# Editing a minibinder against ribonuclease P protein component 2

The surface covered by the binder ran from an extended loop near the target's N terminus, across the face of a β-sheet, to an adjoining helix. The target was ribonuclease P protein component 2 from Methanosarcina acetivorans, and the binder was a three-helix protein of 71 residues. All structures and binding outcomes described here were computed rather than measured.

Target sequence: MKRLLPSLRTKKRYLAFELISEEPAGRGDIVKEVISSASSLLGDITTSDCDIRVLGFEAGKGIIQCSHTRVKETRAALATLTRVNGKRATLHVLGASGTVKKATEKFLKDYTVFEPEIHEKRDSRKTPGKVD

Starting binder sequence: SSLRDLLTPEQRERLRELEEKEFNISVEEFQFYLDPIIRGKGSREEAERIERAQEEYDRELEALEREVANQ

Folding the sequences together gives this model.
């Protein structure tokens, strides 16, 4: 029954990326700009078909999910992005994979030493009920 | 797939909820795999929780698929 049963699953692709920006940006800021870029480039119907979602963004790196049939369109939309929060930014796609694990381990692993303390300056001696 | 064309409004809402669960699991996967690379964090407890959530999602989606295929 396995290969003959229709499925409600949608097949995804995961694009590992790095954001190069003069100012810090949050995941929501990236979502907004990616959707805006895609809509401008592709129109609303094709943008909706891409099913673009940002899984997360930390230490200048993240993963974007899209439909497996729209990888080229999604990459094009990312390549045309020039601003986040009104500041110049570039979103560099590092690679694509069919799983979150592979996308993270293959393309984000090389950056583990590059930005190790995004908010770690406040990590000293912090415990519940104790103040630095 | 042709099953999407057969969904009732209630089944469509169930599918949306399952798609959000799948997305949230993917977010947790990203955090789980990224943390050891950047922060040296990760735990067996988190891995097991993610695995159980994936199994629950699979079961619920397969149940919906069978329900739709039988109507």
């Amino acid at each position: 029954m396995k290969r003959l049963l229709p499925s409600l699953r949608t097949k995804k692709r995961y694009l590992a990326f790095e954001l190069i920006s003069e100012e810090p940006a949050g995941r929501g800021d990236i979502v907004k700009e990616v959707i805006s870029s895609a809509s401008s480039l592709l129109g609303d119907i094709t943008t909706s078909d891409c099913d673009i979602r940002v899984l997360g963004f930390e230490a200048g790196k993240g993963i974007i999910q899209c439909s497996h049939t729209r990888v080229k369109e999604t990459r094009a939309a990312l390549a045309t992005l020039t601003r986040v929060n009104g500041k110049r930014a570039t979103l560099h796609v590092l690679g694509a994979s069919g799983t979150v694990k592979k996308a993270t381990e293959k393309f984000l692993k090389d950056y583990t030493v590059f930005e190790p303390e995004i908010h770690e300056k406040r990590d000293s001696r912090k415990t519940p009920g104790k103040v630095d | 797939s042709s099953l999407r064309d057969l969904l009732t409004p209630e089944q469509r809402e169930r599918l949306r909820e399952l798609e959000e669960k799948e997305f949230n699991i993917s977010v947790e996967e990203f955090q789980f795999y990224l943390d050891p690379i950047i922060r040296g964090k990760g735990s067996r407890e988190e891995a097991e929780r993610i695995e159980r959530a994936q199994e629950e999602y699979d079961r619920e989606l397969e149940a919906l698929e069978r329900e739709v295929a039988n109507q």

Initially, binder helices 1 and 3 met the target loop around L8, while helix 2 lay across target R53 and L55 and reached V100 and T104. Each trial edited the best design so far and was judged against it.

## 1. Positions 20, 29 and 30

With E to D at position 20, E to L at position 29 and F to V at position 30, the binder was predicted to bind about as tightly as the starting design, which was retained. The shorter D20 lost the salt bridge to target R53, whereas L29 added target I118 and E120, and V30 kept the sheet contacts. Gains and losses may have cancelled.

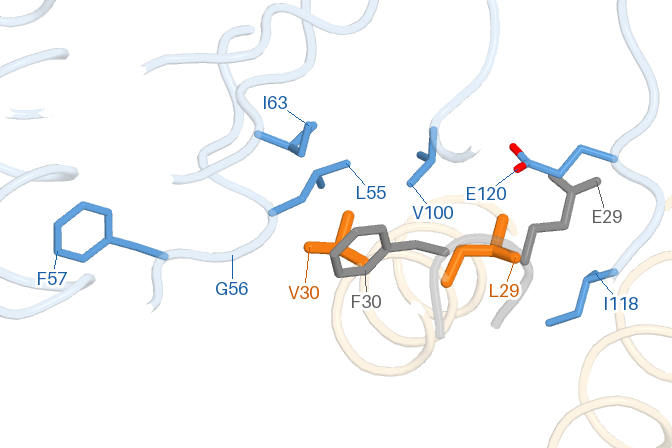
F to V at position 30 and E to L at position 29 near target L55, I63 and V100, with old side chains gray, new ones orange and target residues blue. The close-ups each come from a single predicted structure, whose polar contacts are dashed; the text counts only contacts that most of the models share.

## 2. Positions 4, 33 and 65

Together, R to W at position 4, Y to A at position 33 and E to I at position 65 were predicted to leave binding essentially unchanged, and were not kept. Hydrogen bonds to target S7 and L8 disappeared, and A33 no longer reached target K101. The nonpolar I65 lay against target L5, S7 and L8, perhaps compensating.

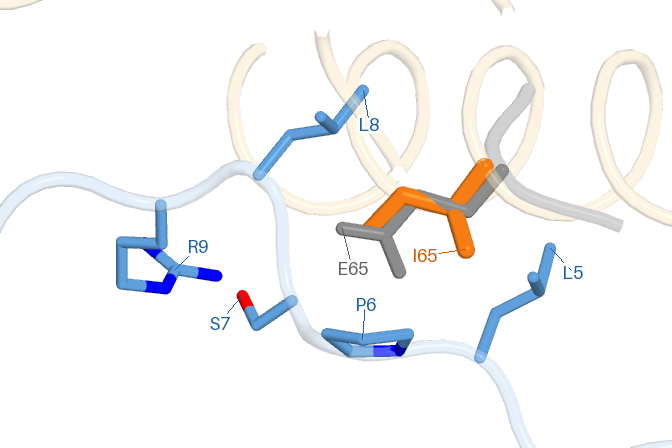
E to I at position 65, beside target L5, S7 and L8.

## 3. Positions 3, 23 and 61

After L to Y at position 3, F to W at position 23 and L to V at position 61, modelled binding was neither tighter nor weaker, and the edits were set aside. The larger W23 still covered target R53 and L55 but exchanged V54 for Q65. Binder Y3 added target S7, while the shorter V61 lost target L8.

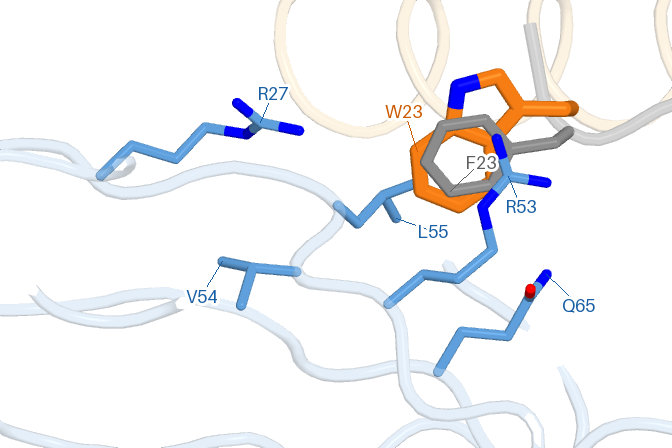
F to W at position 23, beside target R53, L55 and Q65.

## 4. Positions 20, 29 and 65

Introducing E to D at position 20, E to W at position 29 and E to I at position 65 decreased predicted affinity, so none was kept. Binder D20 and W29 preserved the contacts with target R53 and V100, respectively. I65 lacked the glutamate's hydrogen bonds to the target loop and this time did not reach target L5. That may have mattered, although the bulky tryptophan could also have been responsible.

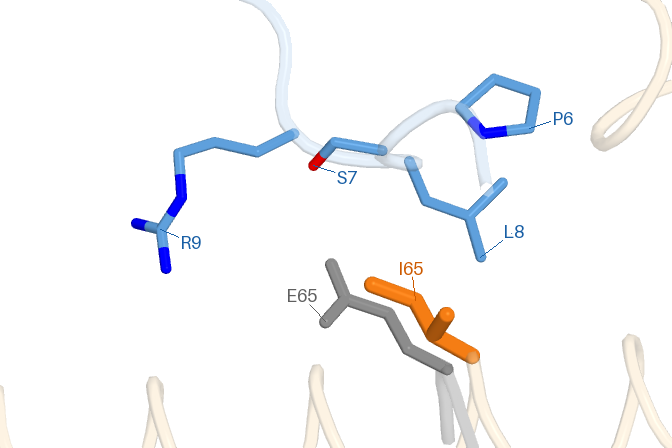
E to I at position 65, beside target S7 and L8.

## 5. Position 37

With I to Q at position 37, predicted engagement with the target intensified, and the edit was carried forward. In a binder loop, I37 had rested against target K109 and T112, whereas the polar Q37 had no lasting partner. The binder shifted and its L34 gained target L108, so the benefit may have been indirect.

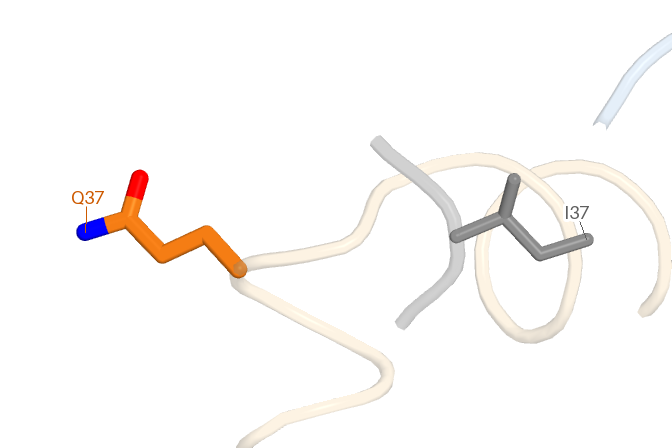
I to Q at position 37, with the old binder superposed on the new pose and no target residue near enough to draw.

## 6. Position 43

The variant with S to Y at position 43 tied with the best design so far on computed affinity and was not adopted. Unlike the serine, Y43 reached target I118 and R122, but binder L7 and L34 lost target L8 and L108, respectively. Contact with the target's C-terminal tail brought no net gain.

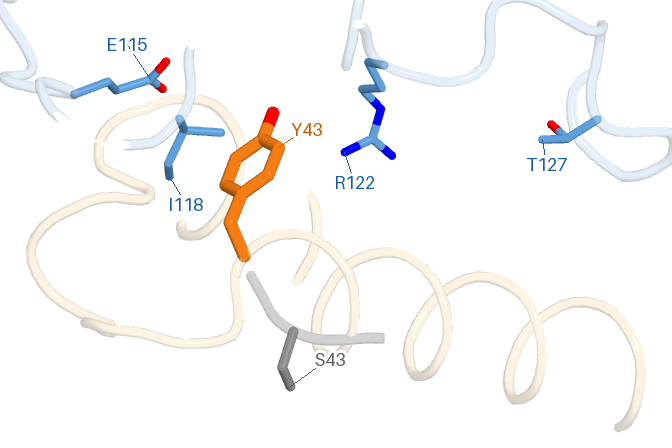
S to Y at position 43, beside target I118 and R122.

## 7. Position 39

The complex carrying R to Y at position 39 was predicted to be about as tight as before, and the arginine stayed. R39 had lacked a stable partner, while Y39 met R125 and T127 in the target's tail. Binder L34 again lost target L108, possibly offsetting this.

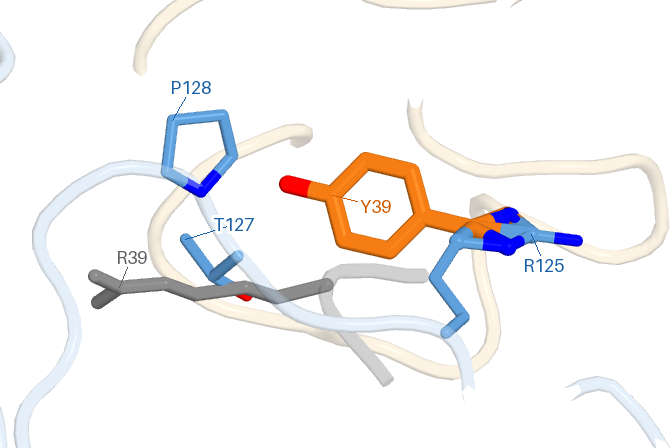
R to Y at position 39 near target R125 and T127, with the old binder superposed on the new pose.

## 8. Positions 10, 26 and 51

E to A at position 10, S to A at position 26 and E to P at position 51 were together predicted to weaken binding greatly, and were discarded. Positions 10 and 51 made no persistent contact before or after, and A26 still touched target L55. Proline lacks the backbone amide hydrogen that a helix needs, so distortion of binder helix 3 was a plausible but untested cause.

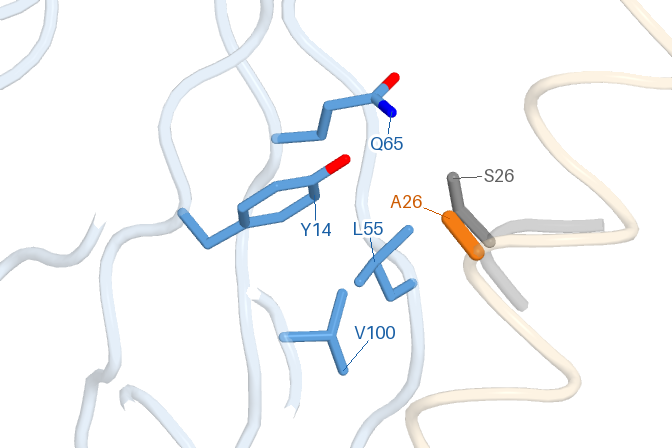
S to A at position 26, beside target Y14, L55 and V100.

## 9. Positions 17, 26 and 34

Once E to R at position 17, S to N at position 26 and L to M at position 34 were introduced, modelled binding became slightly tighter, and all three were carried forward. N26 kept the serine's contact with target L55, added V100 and hydrogen-bonded to Y14, a reach that suits the longer amide. M34 exchanged target T104 for Y111 and T112, while R17 had no regular partner. No single edit could be credited.

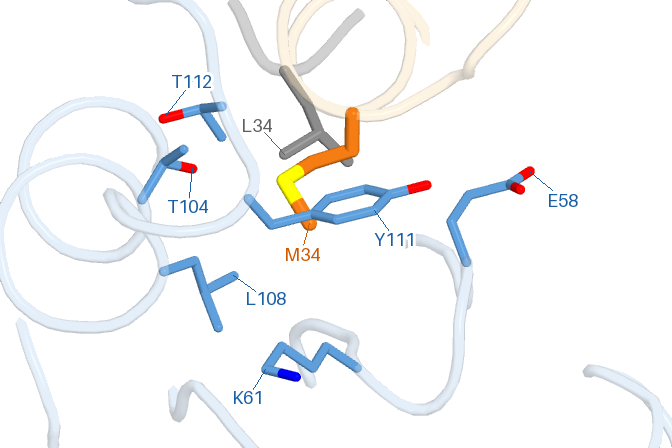
L to M at position 34, beside target L108, Y111 and T112.

## 10. Positions 26, 33 and 34

Introducing N to D at position 26, Y to M at position 33 and M to L at position 34 sharply decreased predicted affinity, and the set was dropped. D26 kept the hydrogen bond to target Y14 but lost L55. M33 gave up the tyrosine's contacts with target F114 and I118 for K101 and E105, and L34 traded target L108 for E58. Placing a carboxylate against the nonpolar target V100 may have contributed.

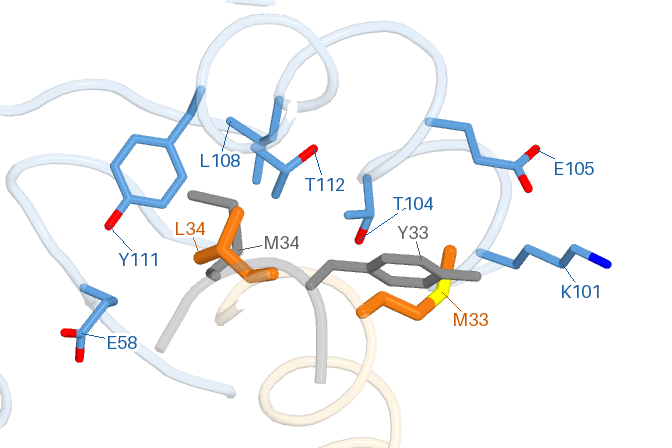
Y to M at position 33 and M to L at position 34, near target E58, K101 and T104.

## 11. Positions 20, 29 and 55

With E to D at position 20, E to L at position 29 and E to Q at position 55, predicted engagement remained steady, and nothing was adopted. D20 kept the salt bridge to target R53, and Q55 lost target K121. L29 removed a like-charge pairing with target E120 but also a hydrogen bond to the target K101 backbone, perhaps an even exchange.

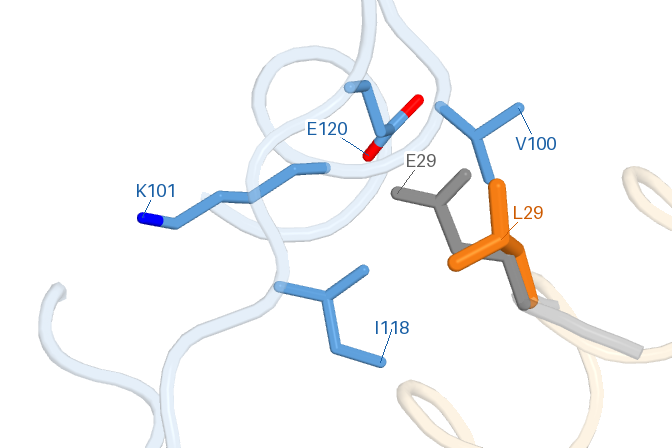
E to L at position 29, beside target V100, I118 and E120.

## 12. Positions 33, 34 and 39

The variant with Y to V at position 33, M to L at position 34 and R to W at position 39 won narrowly on computed affinity and became the best design so far. Where Y33 had extended to the target's tail, V33 sat against target K101, T104 and E105, its backbone hydrogen-bonding to K109. Binder L34 and F30 both gained target T104, while W39 lost the arginine's contact with target V113. The compact valine may have helped the two helices fit together, but it was not tested alone.

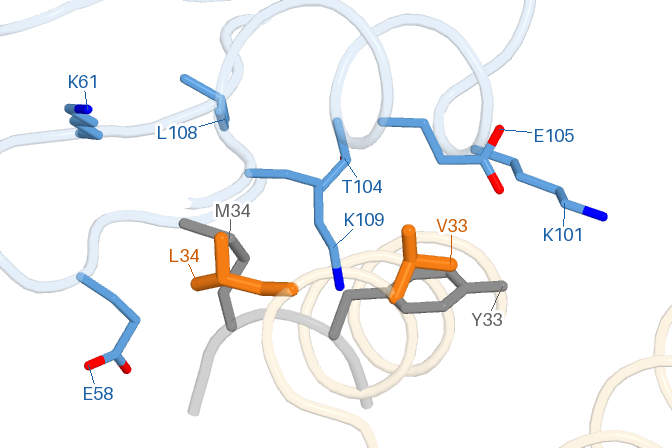
Y to V at position 33 and M to L at position 34, near target K101, T104 and L108.

## 13. Position 26

The complex with N to E at position 26 was predicted to be less tight, so the asparagine stayed. E26 hydrogen-bonded to target Q65 as well as Y14, but lost L55, as aspartate had. The cost of stripping water from a charge beside target V100 may have outweighed the extra bond.

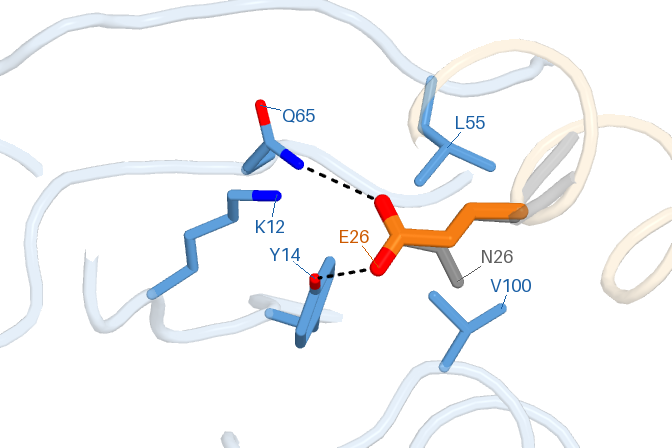
N to E at position 26, beside target Y14, Q65 and V100.

## 14. Position 27

V to Y at position 27 probably weakened predicted binding and was not kept. The tyrosine touched target G56 in addition to L55, but binder F30 lost target L55 and T104. The larger ring may have crowded its neighbour on the sheet.

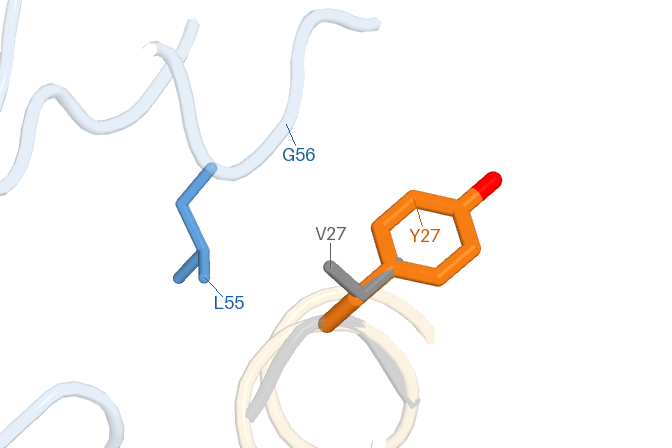
V to Y at position 27 near target L55 and G56, with the old binder superposed on the new pose.

## 15. Positions 23, 30 and 65

After F to Y at position 23, F to H at position 30 and E to M at position 65, modelled binding became far weaker, and the edits were rejected. Binder F23 and F30 had covered the sheet around target L55, and E65 had hydrogen-bonded to target S7 and L8. The variant could not be placed reliably, so its contacts offered no explanation. More polar rings may have suited the sheet poorly.

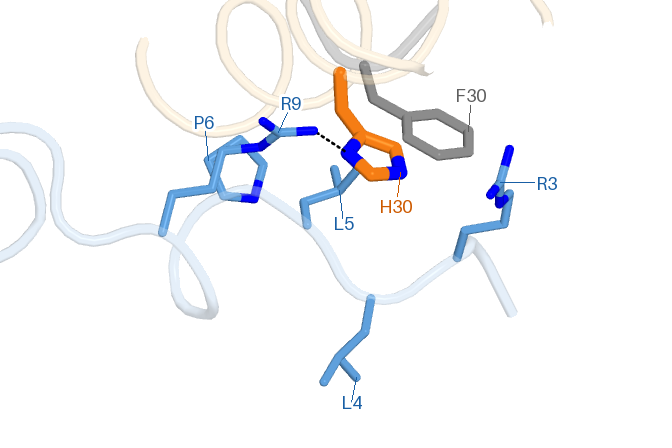
F to H at position 30, drawn with target L4, L5 and P6 and with the old binder superposed on the new pose.

## 16. Positions 26, 33 and 58

Introducing N to D at position 26, V to I at position 33 and D to E at position 58 decreased predicted affinity, and none was retained. Binder E58 preserved the salt bridge to target R9. I33 remained on the target helix without the backbone hydrogen bond to K109, and D26 again lost target L55, consistent with a penalty for an acid there.

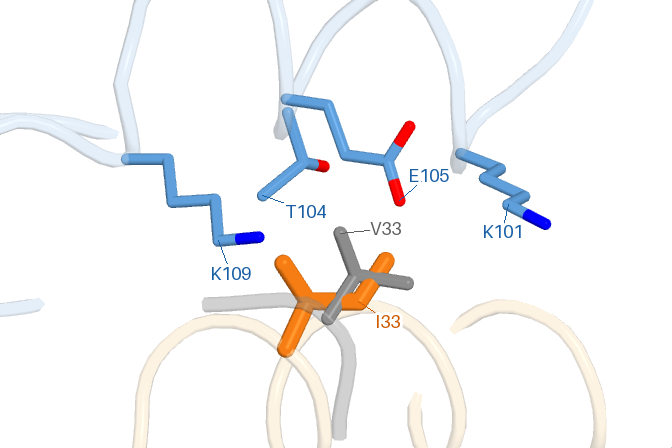
V to I at position 33, beside target K101, T104 and K109.

## The final design and what the target favored

The best design overall came from trial 12. It carried E to R at position 17, S to N at position 26, Y to V at position 33, I to Q at position 37 and R to W at position 39. It was predicted to bind far better than the starting design, with a confidently modelled interface.

Final binder sequence: SSLRDLLTPEQRERLRRLEEKEFNINVEEFQFVLDPQIWGKGSREEAERIERAQEEYDRELEALEREVANQ

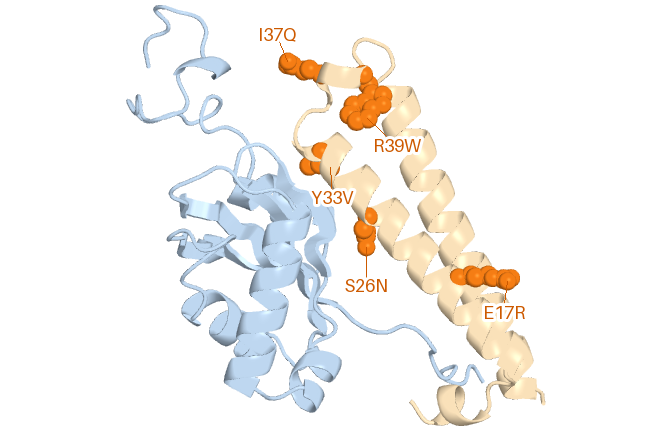
The whole final complex, with the target pale blue, the binder pale orange and side chains differing from the start as orange spheres.

The predictions favored a binder that held three regions. At the target loop, nonpolar binder L3, L7, L15 and L64 surrounded target L8, binder R4 and E65 supplied hydrogen bonds, and binder D58 paired with target R9. On the sheet, hydrophobic binder F23, V27 and F30 covered target L55, flanked by an acid at position 20 for target R53 and a neutral amide at position 26 for target Y14. At the target helix, modest aliphatic side chains at binder positions 33 and 34 met target T104, and glutamine was preferred to isoleucine at position 37.

The predictions argued against an acid at position 26 and probably against a bulky ring at position 27. Proline in helix 3 and more polar rings at positions 23 and 30 also appeared best avoided, although these were tested only alongside other edits. Extra contacts with the target's C-terminal tail offered no consistent advantage.